# Changing a minibinder against a Sphingobium hemerythrin-like protein

The target is a hemerythrin-like domain-containing protein from Sphingobium, possibly a single domain of it.

Target sequence: MTDDIFRQHRVMIAAGEDLLATARRTPPARLEEIAQLRVRLAGLAMAHLKAEEETIVRPLMSSGRIDQIPGAAALIAECRAGHGAYSDHVRRWTLPAIDADRAGYAQALSQMLDQLRVMMEREERLLYWPALRLLGATPRETQAG

Starting minibinder: MDDLLEFIKPLFEDIKEVIKFLIKKSSNGKDSKKDKEIVEEGVKIKVEIKEFAIELIEEEKKQ

This is the structural model for those sequences.
């Protein structure tokens, strides 16, 4: 349950790397292969946002404990801005745009993945772990009793 | 406020455009099985996005 948000980060990056490798393929991959991987990544991103909101953000806000994590409100704003970068990338790179400029797409995707990796590491270290400890919702400890 | 709503709207539109692309392509009769699987997955994700957007709107009203 709560360890899903950490695993989802790994899975999302792996899916993004698959998409990047496909975008860089020589000879060029079929556009349908890129489309499949984009749908998968979008689904993973949505599932992750939902889990993050339900597991971390909403409990911190509703419990009033957000002020017990230094800089949590600012970090949550940063995380949402990082999600915006992914959203902006998706909005710009439609399938016709990709077909017209595969190299530009791959470069933009690589840069977006670098940004996501950095943000995901910060989220886990500075928000997820402190929040889970504060809320008392450690999945392994809860299940193992 | 609606930062998350602005974030998920492009994801919804992207999946919608991918589905349109694959449906148009499959009318040519090539790779229709894999394309059909992608469309089915995309439809499921669209429903999940819509449900999540509704949840965000309800949560915003409570604040």
């Amino acid at each position: 349950m709560t360890d899903d948000i950490f695993r989802q980060h790994r899975v999302m990056i792996a899916a993004g790397e698959d998409l990047l490798a496909t975008a860089r393929r020589t000879p060029p991959a079929r556009l349908e292969e890129i489309a499949q991987l984009r749908v998968r990544l979008a689904g993973l991103a949505m599932a992750h946002l939902k889990a993050e909101e339900e597991t971390i953000v909403r409990p911190l806000m509703s419990s009033g404990r957000i002020d017990q994590i230094p800089g949590a409100a600012a970090l949550i704003a940063e995380c949402r801005a990082g999600h915006g970068a992914y959203s902006d990338h998706v909005r710009r790179w439609t399938l016709p745009a990709i077909d017209a400029d595969r190299a530009g797409y791959a470069q933009a995707l690589s840069q977006m993945l670098d940004q996501l990796r950095v943000m995901m590491e910060r989220e886990e270290r500075l928000l997820y772990w402190p929040a889970l400890r504060l809320l008392g919702a450690t999945p392994r400890e809860t299940q193992a009793g | 406020m609606d930062d998350l709503l602005e974030f998920i709207k492009p994801l919804f539109e992207d999946i919608k455009e991918v589905i349109k692309f694959l449906i148009k392509k499959s009318s040519n009769g090539k790779d229709s099985k894999k394309d059909k699987e992608i469309v089915e997955e995309g439809v499921k994700i669209k429903v999940e996005i819509k449900e999540f957007a509704i949840e965000l709107i309800e949560e915003e009203k409570k604040q």

All structures and binding effects here were predicted from computer-generated models, not measured.

1. The first candidate combined P10→D, in the binder's first helix, with D31→H, in a loop, and it was predicted to bind far better than the start. P10 had only rested against the target's S87, whereas D10 also hydrogen-bonded to it and formed a salt bridge with the target's R91. Position 31 made no lasting contact either way. D10 was therefore the likelier cause, though neither change was tried alone. Both were carried forward.

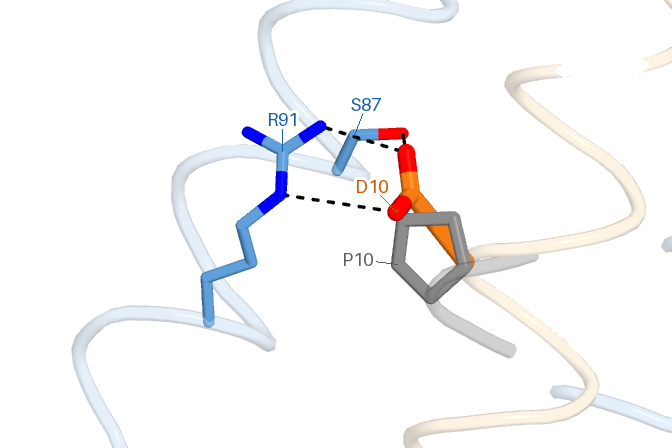
P10→D beside the target's S87 and R91, with the old side chain in gray, the new one in orange and target residues in blue. Here and below, any dashes link polar atoms that lie close in one sampled model; only those that persist from model to model count as bonds in the text.

2. The F21→L variant showed much weaker predicted binding than the best design so far. In the first helix, the phenylalanine ring had spanned the target's L31, L95 and P96, while leucine reached only L95. This nonpolar patch seemed to need a broad side chain, and F21 stayed.

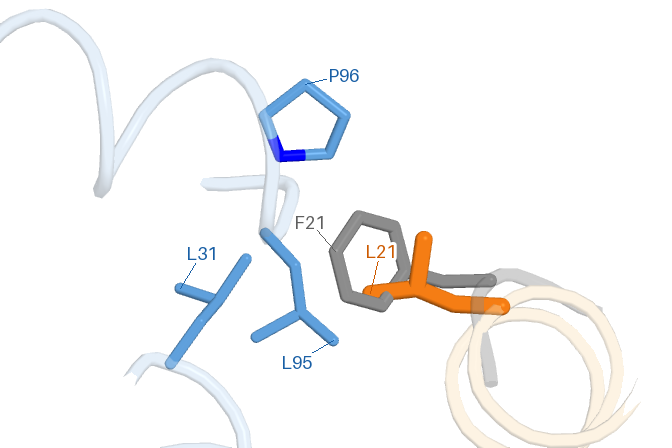
F21→L with the target's L31, L95 and P96.

3. With V18→T in the first helix, the binder was expected to hold the target more loosely. Threonine touched the same target residues as valine (A35, V39 and L95), but it probably paid a price for placing a hydroxyl among nonpolar groups. The change was dropped.

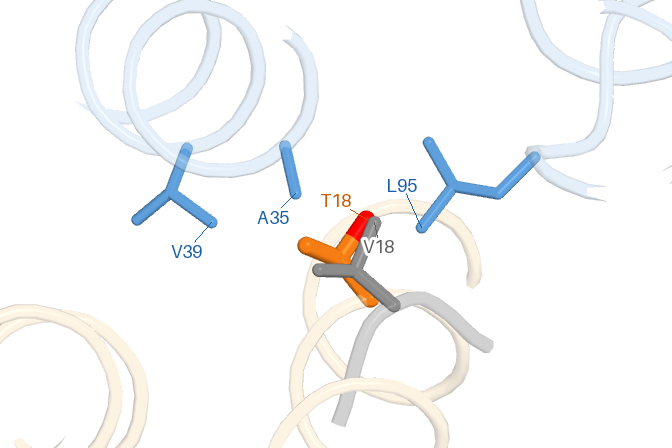
V18→T with the target's A35, V39 and L95.

4. The prediction for D14→E placed it level with the best design so far. Both acids, midway along the first helix, formed a salt bridge with the target's R38 and lay against its V90. The extra carbon brought no new contact, so D14 remained.

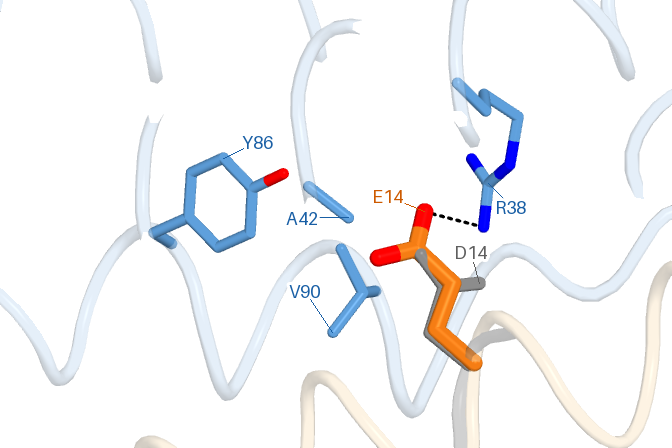
D14→E with the target's R38, A42, Y86 and V90.

5. Next to be modeled was E6→S, which appeared to leave binding unaffected. Neither side chain at this early position in the first helix kept up any contact with the target, which may explain the tolerance. It was not kept.

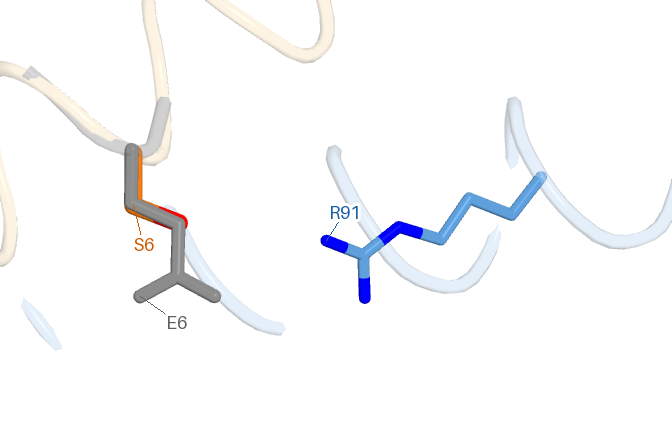
E6→S with the target's R91.

6. A candidate carrying D3→E and E48→R showed essentially unchanged predicted binding. Near the start of the first helix, either acid formed a salt bridge with the target's R80. In the second helix, arginine leaned on the target's M46 as glutamate had, despite its opposite charge. A new salt bridge between the binder's E55 and the target's K50 brought no overall gain, and neither change was kept.

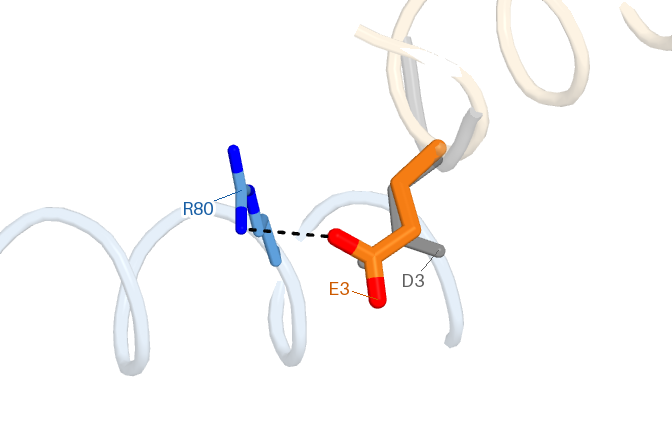
D3→E with the target's R80.

7. With E59→Q, near the end of the second helix, the binder was predicted to bind about as before. Glutamate had touched the target's R58 while sitting close to its like-charged E53, and neutral glutamine only grazed the two. Relief from repulsion may have offset the lost contact. E59 stayed.

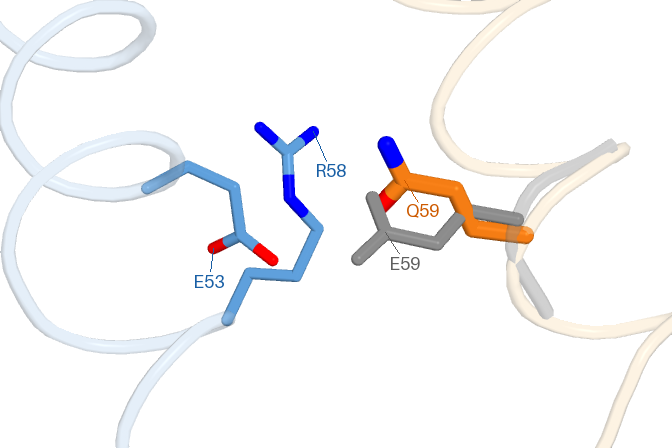
E59→Q with the target's E53 and R58.

8. The computed binding of L11→M fell far below that of the best design so far. From the first helix, leucine had nestled among the target's A42, A45, M46 and Y86, but methionine lost A42 and Y86. Several contacts elsewhere went too. Both residues are hydrophobic, so leucine's branched shape was probably what suited this site, and it was retained.

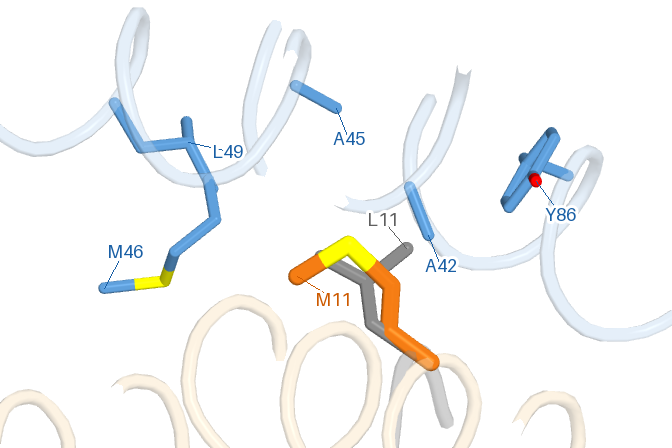
L11→M with the target's A42, A45, M46, L49 and Y86.

9. Modeling D10→E suggested little effect on binding. Glutamate gave up the hydrogen bond to the target's S87, but still touched that residue and kept the salt bridge to the target's R91. This hinted that the charge mattered more than the hydrogen bond. D10 remained.

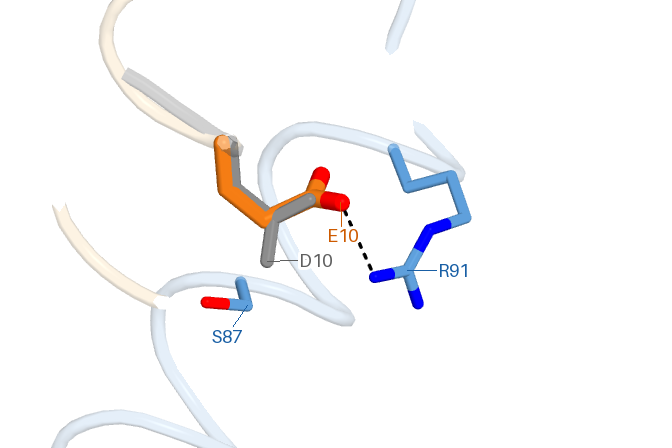
D10→E with the target's S87 and R91.

10. The E55→W variant showed about the same predicted binding as the best design so far. Late in the second helix, glutamate had only brushed the target's K50, while tryptophan lay across its E53, E54 and R58. Covering these charged side chains may have offered the ring little reward, and the change was set aside.

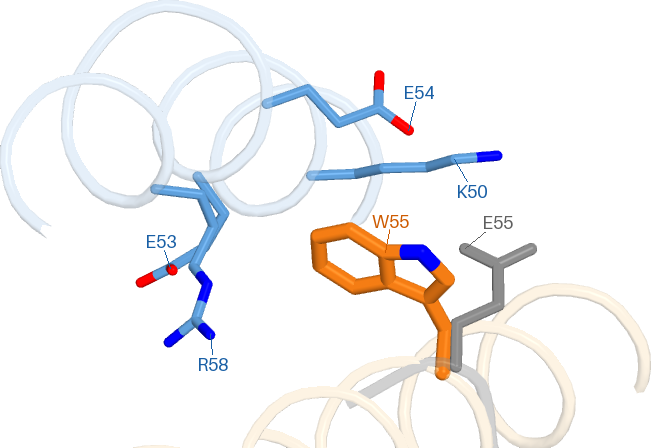
E55→W with the target's K50, E53, E54 and R58.

11. With D14→L, the binder was predicted to grip the target more tightly. Leucine gave up the salt bridge to the target's R38 and instead packed against R38, V39 and V90, while the binder's E17 took over the charge pairing. Since glutamate at position 14 had made no difference, the gain plausibly came from setting a nonpolar side chain against the valines and the arginine's carbon stem without leaving its charge unpaired. This became the best design so far.

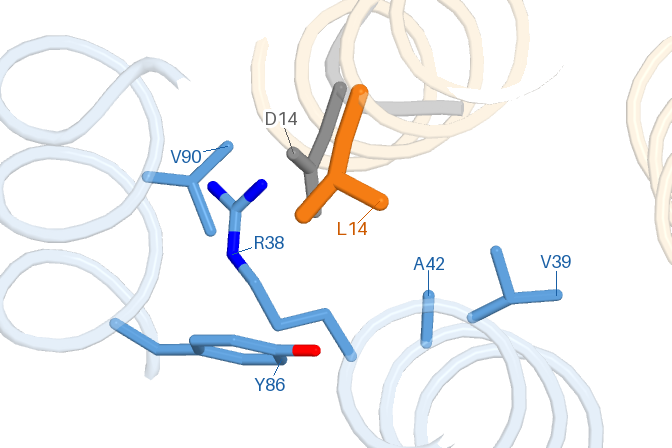
D14→L with the target's R38, V39, A42, Y86 and V90.

12. V18→T, now alongside L14, came out below the best design so far in predicted binding. Threonine kept the target's V39 but traded A35 for L95, and the binder's L14 lost touch with V39. Threonine had now fared worse in both settings despite being close to valine in size, which pointed to its polarity as the problem. V18 stayed.

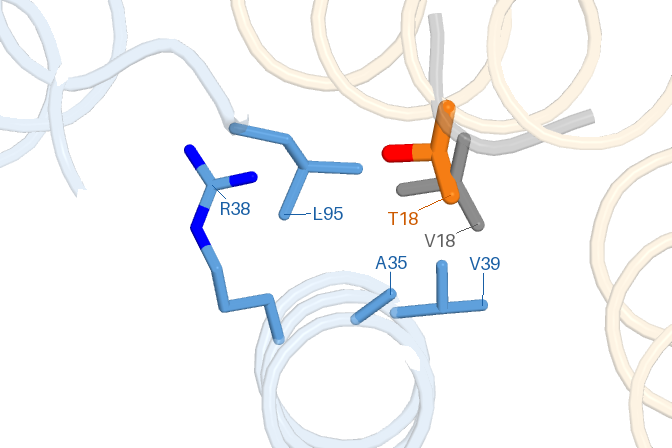
V18→T with the target's A35, R38, V39 and L95.

13. The next candidate, K34→F, appeared to strengthen binding in the model. Early in the second helix, lysine had hydrogen-bonded to the target's Q36, whereas phenylalanine lay against the target's E32, E33 and Q36. The binder's V18 also regained the target's L95. The ring may have gained by covering the carbon portions of these polar side chains, though the contacts do not explain why that would help here and not at position 55. F34 was carried forward.

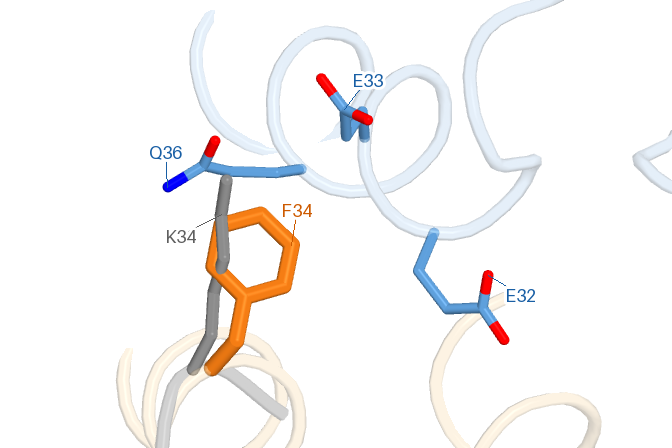
K34→F with the target's E32, E33 and Q36.

14. Together, V43→Q and I45→V in the second helix left predicted binding about where it was. Position 43 had no persistent contact with the target before or after. At position 45, the shorter valine kept the target's G43 but no longer reached its V39, at no apparent cost to the pair. Neither change was kept.

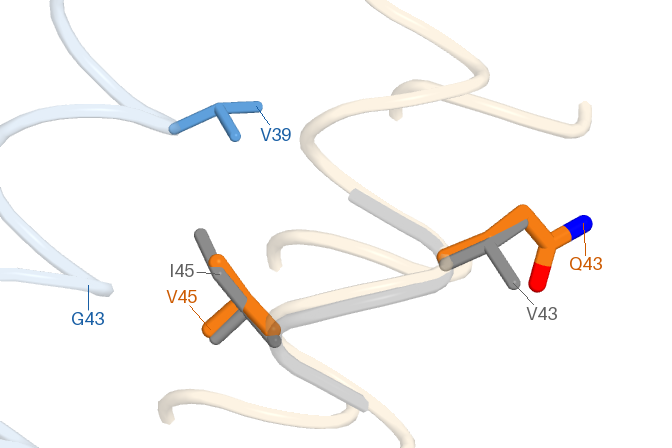
V43→Q and I45→V with the target's V39 and G43.

15. With F52→I, the binder was expected to bind more loosely. In the second helix, phenylalanine had stretched across the target's M46, L49, K50 and E53, and isoleucine held only M46 and K50. The binder's I8 picked up contacts with M46 and L49, but these apparently could not replace the ring's reach. F52 stayed.

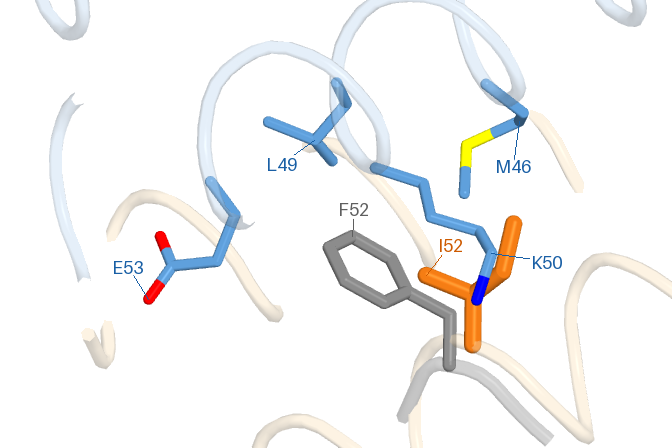
F52→I with the target's M46, L49, K50 and E53.

16. Pairing M1→K with F52→L put predicted binding far below the best design so far. Like isoleucine, leucine touched only the target's M46 and K50. At the binder's N-terminus, methionine had just skimmed the target's R80, and lysine brought a positive charge close to it. Lost packing and repulsion may both have contributed, but their shares could not be separated. Both changes were dropped.

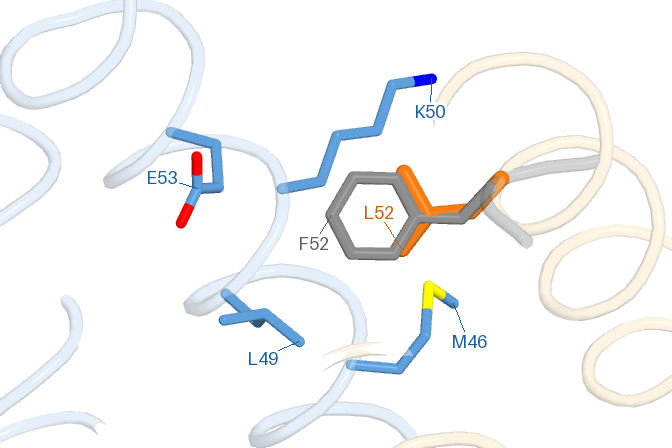
F52→L with the target's M46, L49, K50 and E53.

The best design overall was candidate 13, which carried P10→D, D14→L, D31→H and K34→F. Its modeled interface was a confident one, and it was predicted to bind far better than the start.

Final sequence: MDDLLEFIKDLFELIKEVIKFLIKKSSNGKHSKFDKEIVEEGVKIKVEIKEFAIELIEEEKKQ

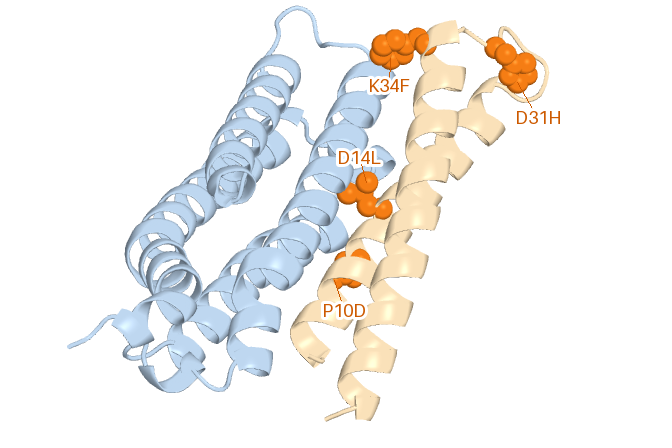
The final complex, with the target in pale blue, the binder in pale orange and the side chains that differ from the start as orange spheres.

For this target, the predictions favor a well-fitted nonpolar face on the binder's first helix: L11 against the target's A42, A45, M46 and Y86, L14 against R38 and V90, V18 against V39 and L95, and F21 against L31 and L95. On the second helix, they favor phenylalanine both at position 34, over the target's E32, E33 and Q36, and at position 52, across its M46, L49, K50 and E53. They also support an acid of either length at position 10, facing the target's R91. The binder's F7, E17 and K25 added contacts in the final model but were never varied.

The predictions argue against shrinking the binder's F21 or F52, making position 18 polar, or replacing L11 with methionine. A positive charge near the target's R80 is suspect, though it was not tried alone. The changes at binder positions 3, 6, 43, 45, 48, 55 and 59 made little predicted difference.